# Mutating a minibinder against an FAD-binding FR-type domain protein

The target is an FAD-binding FR-type domain-containing protein from a Spirochaetales bacterium.

Target sequence: MQGYELIQPRRVLGVQPWGPSAFVMRFERRGLRFRAGTHVDVGLPGGLTRPYSLFSGEQDEIAEILVRLVPGGAVSSRLARLKEGDLVLVKPPRGGFTLRHREQKDRLVLVATGTGIAPFRSFVRTVPELPYLLVHGVRSLDEDFGADFEANQERVLCLSSAEGRQPVATEKFSKHCRIVPGRVTQWLDQAELHIDRDRFYLCGNSAMLREATEILARRGVPLERIHRENSAT

Starting binder sequence: MTKAEAKRKLREYFRNGGPDPSADEASKAFWLALADAAAENGEVGELMSAVLALLFNDPRESPISKEERDRQIEELLADD

Predicted complex (target, then binder):
């Protein structure tokens, strides 16, 4: 058995709420090795586990996961109540949704819905020198999990609760963040894309993955430049 | 720590009624100390991982009875 594939107990270092709908759980690495984009099954001893994409970078000293809070959920509600010093069990990392062709300096176009943004935070923390555009679809501003991404890279926040509405102030929320009404697929259908240097990573619900892939293909993006993953629960 | 020593400590842990690794501070301390030993000895790590797999359900796996789980743990911890 390879040592990197072992189930290990790990100390919780903190649980930080992120609005009413999510939280970040931090835990000790204890030698956990992973590739950005992979996920781990996490749970309490004696209970069920659920998969979560790693939210932290490959070289970060502390491991992090982003968890959607589901009231009454078998795992998420229990994780939300943990405190520093408590113990969680973490299964070995798995999955193949990883950064490709890092040496080619492509612009990464990172398209996420909800907590599907988690692997993208791991990407950008792992290779902060790569240029990226983050396109993130959420229901409301309290789900803007991209707010702690590097401020000098572009991001677009698509608010589905505002679909059909005019922007209240300006399309720019800050120097490098635009807030637009609607879904990420509506934005992708109209966006300026650079087919010869953009590489697309899509992570979220199945409907977004299908629709975004169809849009990108119609717009001429080669399939080898489109990478997809359903968001972990 | 050797694999044989780890087996002895795990047998003692279960004999003393240590059912849930997070049930109390002593149980947490035991499993974290075992994880430290596993970092220094891969055979201890494999043993620890096998026992933990039996203690936890994967939502995609069929559950086994408590009696069968306990029997399988006893087999893992038996002297060679």
């Amino acid at each position: 058995m390879q040592g990197y594939e072992l189930i290990q107990p790990r100390r919780v270092l903190g649980v930080q709420p992120w609005g009413p709908s999510a939280f970040v759980m931090r835990f000790e690495r204890r030698g956990l090795r992973f590739r950005a984009g992979t996920h781990v099954d996490v749970g309490l001893p004696g209970g069920l586990t659920r998969p979560y994409s790693l939210f932290s970078g490959e070289q970060d000293e502390i491991a992090e996961i982003l968890v959607r809070l589901v009231p009454g959920g078998a795992v998420s509600s229990r994780l939300a109540r943990l405190k520093e010093g408590d113990l969680v069990l973490v299964k070995p990392p798995r999955g193949g949704f990883t950064l490709r062709h890092r040496e080619q300096k492509d612009r990464l176009v990172l398209v996420a819905t909800g907590t599907g943004i988690a692997p993208f935070r791991s990407f950008v923390r792992t290779v902060p020198e790569l240029p990226y555009l983050l396109v993130h679809g959420v229901r409301s501003l309290d789900e803007d999990f991209g707010a702690d991404f590097e401020a000098n890279q572009e991001r677009v926040l698509c608010l589905s609760s505002a679909e059909g509405r005019q922007p209240v102030a300006t399309e720019k929320f800050s120097k490098h963040c635009r807030i637009v009404p609607g879904r990420v697929t509506q934005w992708l259908d109209q966006a300026e894309l650079h087919i010869d240097r953009d590489r697309f990573y899509l992570c979220g619900n199945s409907a977004m993955l299908r629709e975004a892939t169809e849009i990108l293909a119609r717009r001429g993006v080669p399939l080898e430049r489109i990478h997809r993953e359903n968001s972990a629960t | 720590m050797t694999k044989a020593e780890a087996k002895r400590k795990l047998r003692e842990y279960f004999r003393n009624g240590g059912p849930d690794p997070s049930a109390d501070e002593a149980s947490k301390a035991f499993w974290l100390a075992l994880a430290d030993a596993a970092a220094e000895n891969g055979e201890v790590g494999e043993l620890m991982s096998a026992v933990l797999a039996l203690l936890f359900n994967d939502p995609r796996e069929s559950p086994i009875s408590k009696e069968e789980r306990d029997r399988q743990i006893e087999e893992l911890l038996a002297d060679d």

All structures and binding outcomes described here come from computer predictions of the complex, and none is measured.

## 1. D36N and N57R

The first mutant combines D36N and N57R, and it is predicted to bind worse than the starting design. Binder Asp36, in helix 2, forms a salt bridge with target Arg30, while binder Asn57 lies in a loop and has no consistent partner. Asparagine is about the size of aspartate but lacks the charge needed for that bridge. Losing it is a plausible cause, although the added arginine could also be responsible. The mutant cannot be placed reliably on the target, so its contacts are unknown. The starting design remains the running best.

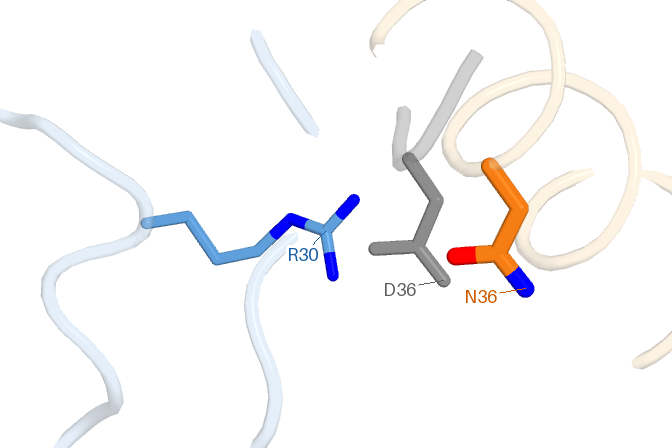
The D36N site is shown near target Arg30, with the old side chain in gray, the new one in orange and target residues in blue. Throughout, dashed lines are the polar contacts of just the one model drawn; the description keeps to bonds found in a majority of the models.

## 2. F56L

With F56L, in helix 3, the binder is predicted to bind better. The original phenylalanine lies against target Leu44, Pro45, Gly46 and Leu89. The smaller, branched leucine keeps Leu89 but otherwise turns to target Ile7, Thr49 and Lys91.

The binder loop that follows also gains contacts: Asp58 hydrogen bonds to target Thr49, Pro59 rests on target Leu48, and Glu61 forms a salt bridge with target Lys91. Leucine seems to suit this spot better than a rigid ring, and may let the neighboring loop settle against the target. F56L is carried forward in the new running best.

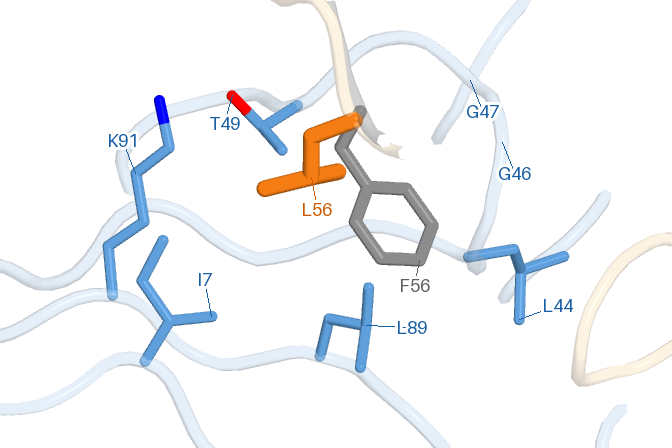
A close-up of F56L includes target Ile7, Leu44, Gly46, Thr49, Leu89 and Lys91.

## 3. D20Y and D36W

The mutant carrying D20Y and D36W is predicted to bind far worse than the running best. Before the change, binder Asp20 sits in a loop against target Pro45, and Asp36 pairs with target Arg30. Both small acidic side chains become bulky aromatic ones, and the model no longer finds a trustworthy binding arrangement. Tryptophan cannot keep the salt bridge, but crowding at either site could matter too. Both mutations are discarded.

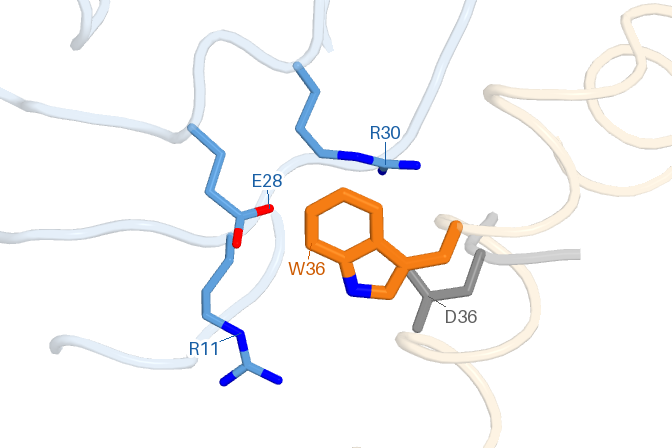
The D36W mutation is drawn with target Arg11, Glu28 and Arg30.

## 4. L32R and M48L

Together, L32R and M48L make predicted binding worse. Binder Leu32, in helix 2, makes a hydrophobic contact with target Leu87, which arginine trades for a hydrogen bond to the backbone of target Gly85. In helix 3, binder Met48 touches target Gln8 and Pro9, whereas the shorter leucine reaches only Pro9.

Elsewhere, binder Lys28 loses target Leu87, binder Pro59 loses target Leu48, and binder Glu61 comes near the like-charged target Asp41. One new hydrogen bond apparently does not repay the lost packing, though the blame cannot be divided between the mutations. Neither is kept.

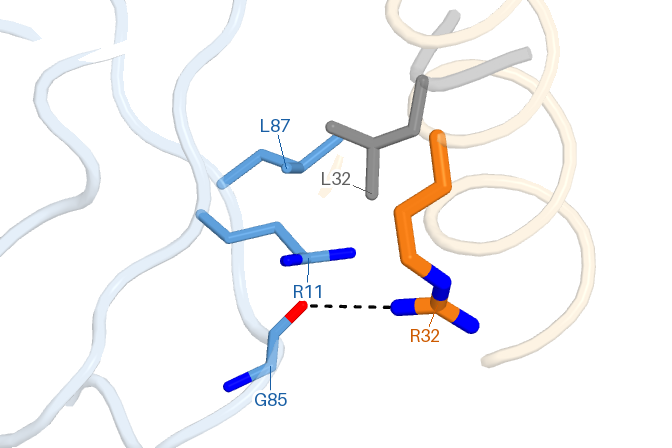
The L32R site appears with target Arg11, Gly85 and Leu87.

## 5. K28R and L32F

Combining K28R and L32F gives a mutant that is predicted to bind far better. Binder Lys28 lies along target Asp86 and Leu87 and forms a salt bridge with the aspartate. Arginine stays against both, but its polar contact is a hydrogen bond to the backbone of target Gly85.

One helical turn away, Leu32 touches only target Leu87, while phenylalanine spreads across Pro9, Arg10, Arg11 and Leu87. A flat ring is well suited to covering exposed strands, where proline and the hydrocarbon stems of arginines offer nonpolar surface. Binder Pro21 also gains target Leu87, although binder Leu52 loses target Ile7. The credit belongs to the pair, and both mutations join F56L in the running best.

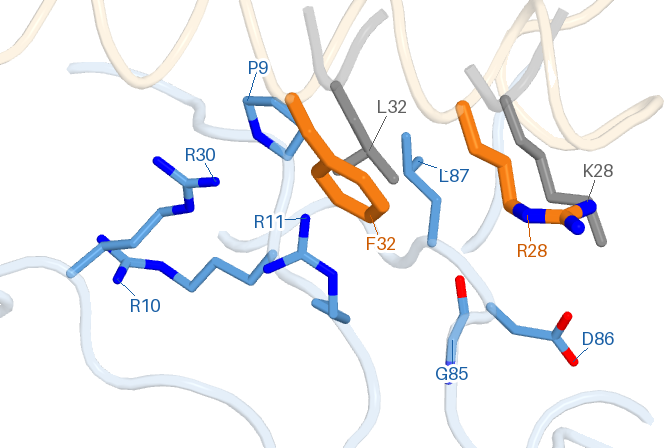
L32F and K28R are shown with target Pro9, Arg10, Arg11, Gly85, Asp86 and Leu87.

## 6. L56Y

The L56Y mutant is predicted to bind far worse. In the running best, binder Leu56 contacts target Thr49 and Leu89. Tyrosine keeps Leu89 but leaves Thr49 for Leu44 and Pro45, much like the original phenylalanine.

Binder Asp58 loses both its hydrogen bond to target Thr49 and its salt bridge with target Lys91, and binder Leu55 loses a backbone hydrogen bond with target Gly46. Binder Ser22 and Leu52 gain some packing, but the ring appears to fit this site poorly. Leucine stays.

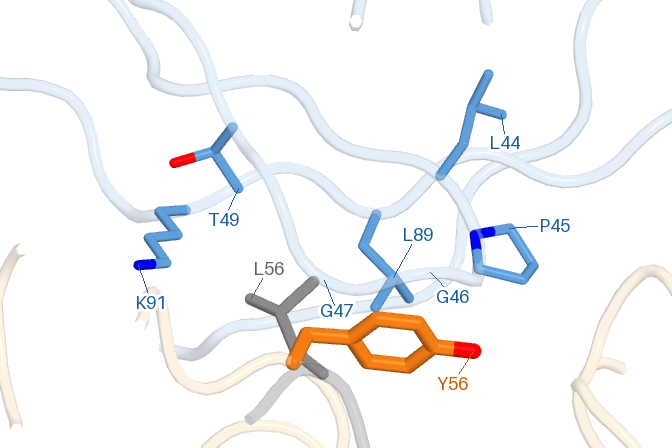
A view of L56Y includes target Leu44, Pro45, Gly46, Thr49, Leu89 and Lys91.

## 7. N57T

After N57T, the binder is predicted to bind about as well as before. Binder Asn57 has no lasting contact, whereas threonine lies against target Leu48 and makes backbone-to-backbone hydrogen bonds with target Gly47 and Thr49. Its neighbors give ground, however: binder Asp58 loses its hydrogen bond to Thr49, and binder Pro59 leaves Leu48.

Along with other shifts across the interface, the loop seems to exchange one way of holding this stretch of the target for another. New contacts have to be weighed against those they displace. The mutation is not adopted.

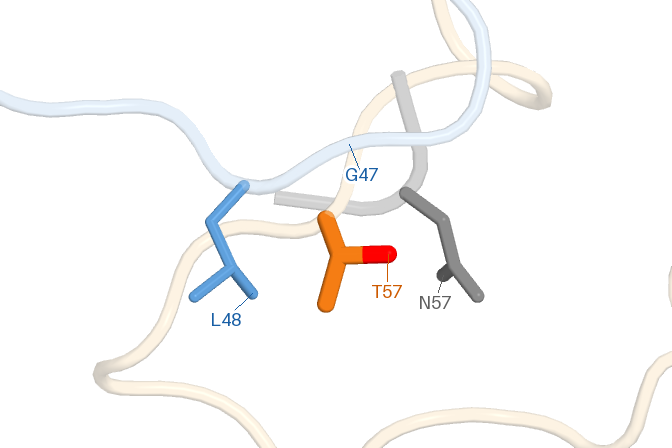
N57T is shown near target Gly47 and Leu48, with the old binder laid onto the new pose.

## 8. A39L and G45A

Predicted binding is essentially unchanged by A39L and G45A. Binder Ala39, in helix 2, has no regular partner, and leucine only grazes target Arg30. In helix 3, binder Gly45 and its alanine replacement both merely brush target Leu6. Binder Leu52 regains target Ile7, but the added nonpolar bulk probably sits too far out on the rim to bury much surface. The running best stands.

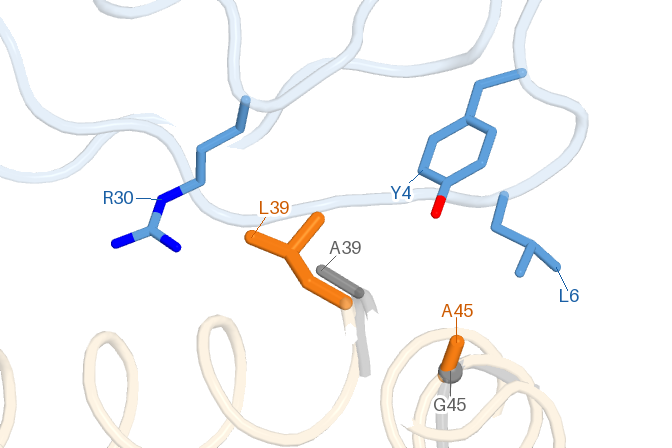
G45A and A39L are drawn with target Tyr4, Leu6 and Arg30.

## 9. G42P

The G42P mutant is also predicted to bind about the same as the running best. Binder position 42, in helix 3, makes no persistent contact with the target as either glycine or proline. Proline restricts the backbone considerably, but that seems to be tolerated here without helping the interface. Glycine is retained.

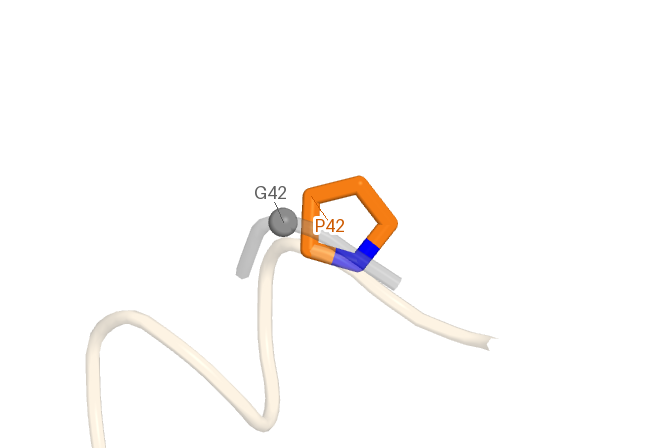
The G42P site is shown with no target residue close enough to be drawn.

## 10. R28K

When R28K restores the original lysine, the binder is predicted to bind worse. Both side chains lie against target Asp86 and Leu87. Lysine recovers the salt bridge with Asp86 but gives up the hydrogen bond to the Gly85 backbone, and binder Leu56 gains a backbone hydrogen bond with target Gly47.

Because binder Phe32 is still present, this mutant shows that Arg28 makes its own contribution to the predicted gain in mutant 5. Its longer reach and broad guanidinium group may serve better than an exposed ion pair that competes with water. Arginine stays.

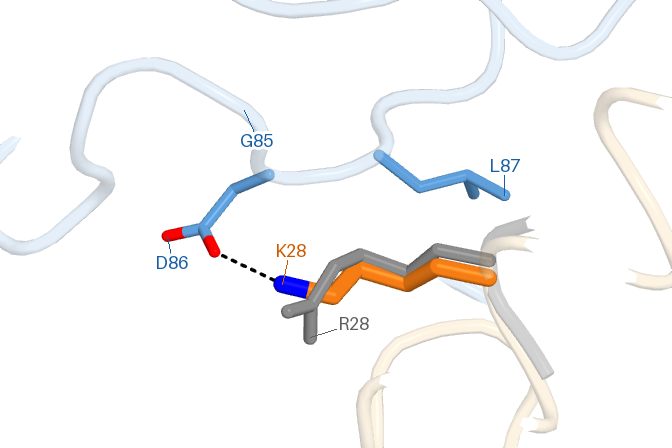
R28K appears alongside target Gly85, Asp86 and Leu87.

## 11. L55T

Predicted binding is worse with L55T. Binder position 55, in helix 3, keeps its backbone hydrogen bond with target Gly46 as either residue, so the differences lie elsewhere. Binder Leu52 loses target Pro9, Asp58 loses its hydrogen bond to target Thr49, and Glu61 loses its salt bridge with target Lys91. New contacts from binder Arg28 and Trp31 apparently do not compensate.

Threonine branches close to the backbone and favors helices less than leucine does, so it may unsettle the helix end and the following loop. The mutation is dropped.

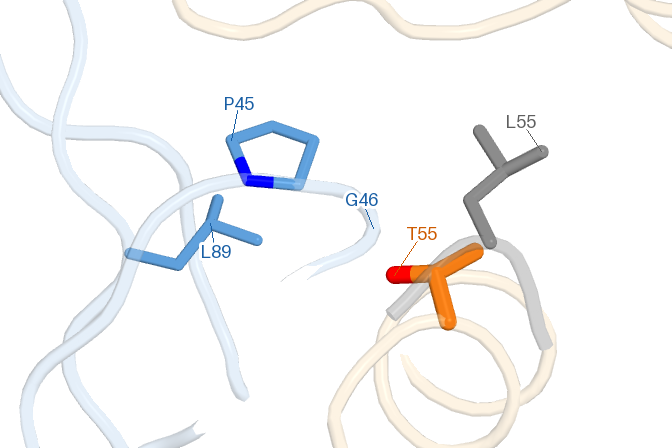
The L55T site is shown with target Pro45, Gly46 and Leu89.

## 12. D20E

The D20E mutant is predicted to bind worse than the running best. Binder Asp20 now has only a glancing contact with target Pro45. Glutamate, with the same charge and an extra methylene group, lightly touches both Pro45 and Gly46, and binder Leu52 picks up target Ile7. These small changes do not explain the result. Aspartate is kept.

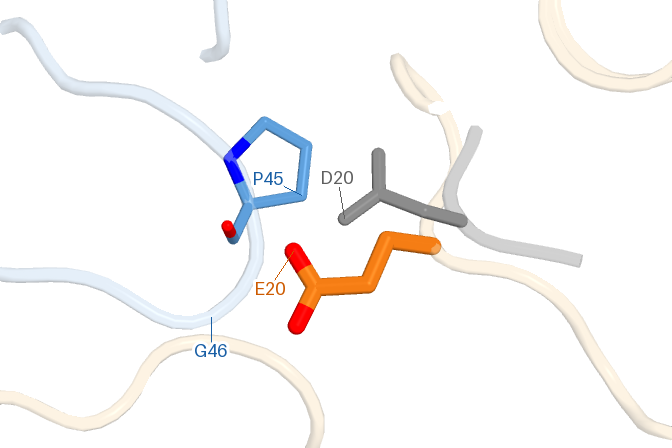
D20E is drawn next to target Pro45 and Gly46.

## 13. R28W and D36A

With R28W and D36A together, the binder is predicted to bind far worse. Binder Arg28 hydrogen bonds to target Gly85 and lies against Asp86 and Leu87, while binder Asp36 pairs with target Arg30. The mutant loses both charged side chains from helix 2, and its position on the target is too uncertain for contacts to be assigned. Either loss, or the bulk of tryptophan, could account for this. Neither mutation is carried forward.

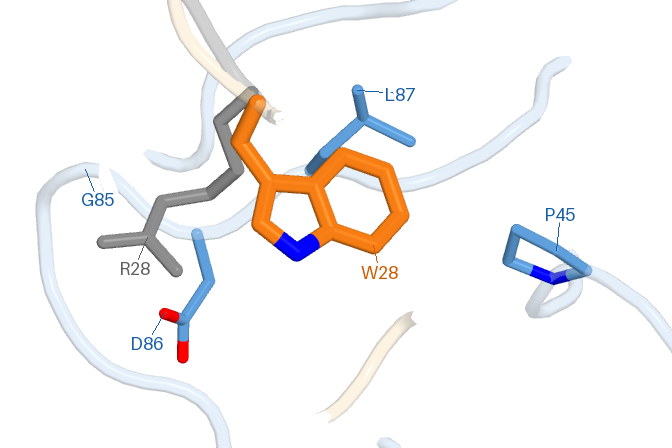
R28W is shown with target Pro45, Gly85, Asp86 and Leu87, with the mutant laid onto the earlier design's pose.

## 14. L56F

The reversion L56F is predicted to bind far worse. Binder position 56 keeps target Leu89 but exchanges Thr49 for Gly43, Leu44 and Pro45, while binder Leu52 gains target Ile7.

Phenylalanine thus behaves like tyrosine, which suggests that the difficulty is the ring itself and not the hydroxyl group. The loop contacts lost with tyrosine survive here, so their loss cannot be the whole explanation. What the aromatic residues share is a shift away from Thr49 toward Leu44 and Pro45. Leucine remains in the running best.

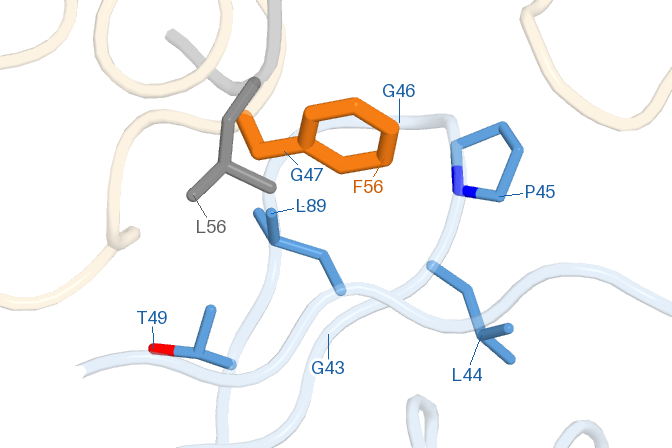
A close-up of L56F includes target Gly43, Leu44, Pro45, Thr49 and Leu89.

## 15. P21L

The P21L mutant is predicted to bind worse. Binder Pro21, in a loop, rests against target Pro45 and Leu87. Leucine keeps both and adds target Leu89, while binder Trp31 gains target Leu87 and binder Leu52 gains target Ile7. The contacts therefore do not account for the outcome, though proline's rigidity may help hold the loop in shape. Proline is retained.

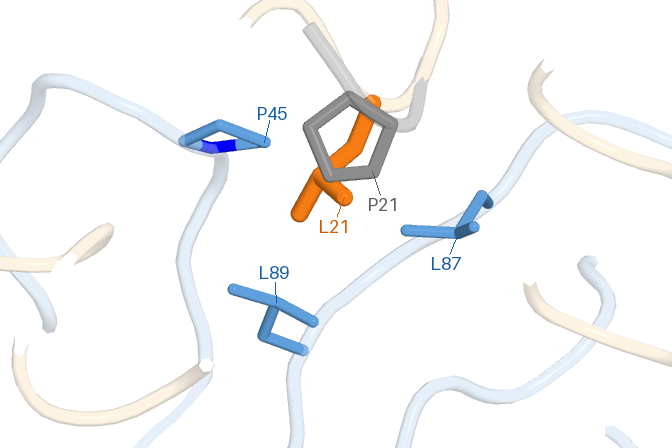
P21L is shown with target Pro45, Leu87 and Leu89.

## The final design

The best design overall is mutant 5, which carries K28R, L32F and F56L. It is predicted to bind far better than the starting design, and its interface is modelled with confidence.

Final binder sequence: MTKAEAKRKLREYFRNGGPDPSADEASRAFWFALADAAAENGEVGELMSAVLALLLNDPRESPISKEERDRQIEELLADD

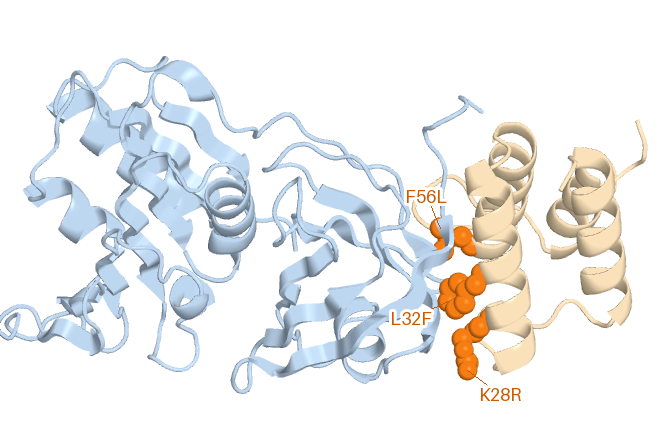
The whole final complex is shown with the target in pale blue, the binder in pale orange and the side chains that differ from the start as orange spheres.

## What the target wants from a binder

The predictions favor nonpolar coverage of the target's strands around Pro9, Leu87 and Leu89, bordered by polar contacts. On binder helix 2, they favor Arg28 reaching the target Gly85 backbone, together with Phe32 lying across target Pro9, Arg10, Arg11 and Leu87. Binder Asp36 is worth keeping opposite target Arg30: every mutant lacking it is predicted to bind worse, although each carries a second mutation.

On binder helix 3, Met48 and Leu52 cover target Pro9, Ser49 hydrogen bonds to the target Ile7 backbone, and position 56 favors leucine against target Thr49 and Leu89. In the following loop, binder Asp58 and Glu61 supply negative charge for target Lys91.

The predictions disfavor aromatic rings at binder position 56, lysine in place of Arg28, threonine in place of Leu55, and the mutations tried at Asp20 and Pro21. Those tried at positions 39, 42 and 45, like threonine at 57, bring no predicted gain. Additional contacts alone do not reliably improve predicted binding to this target.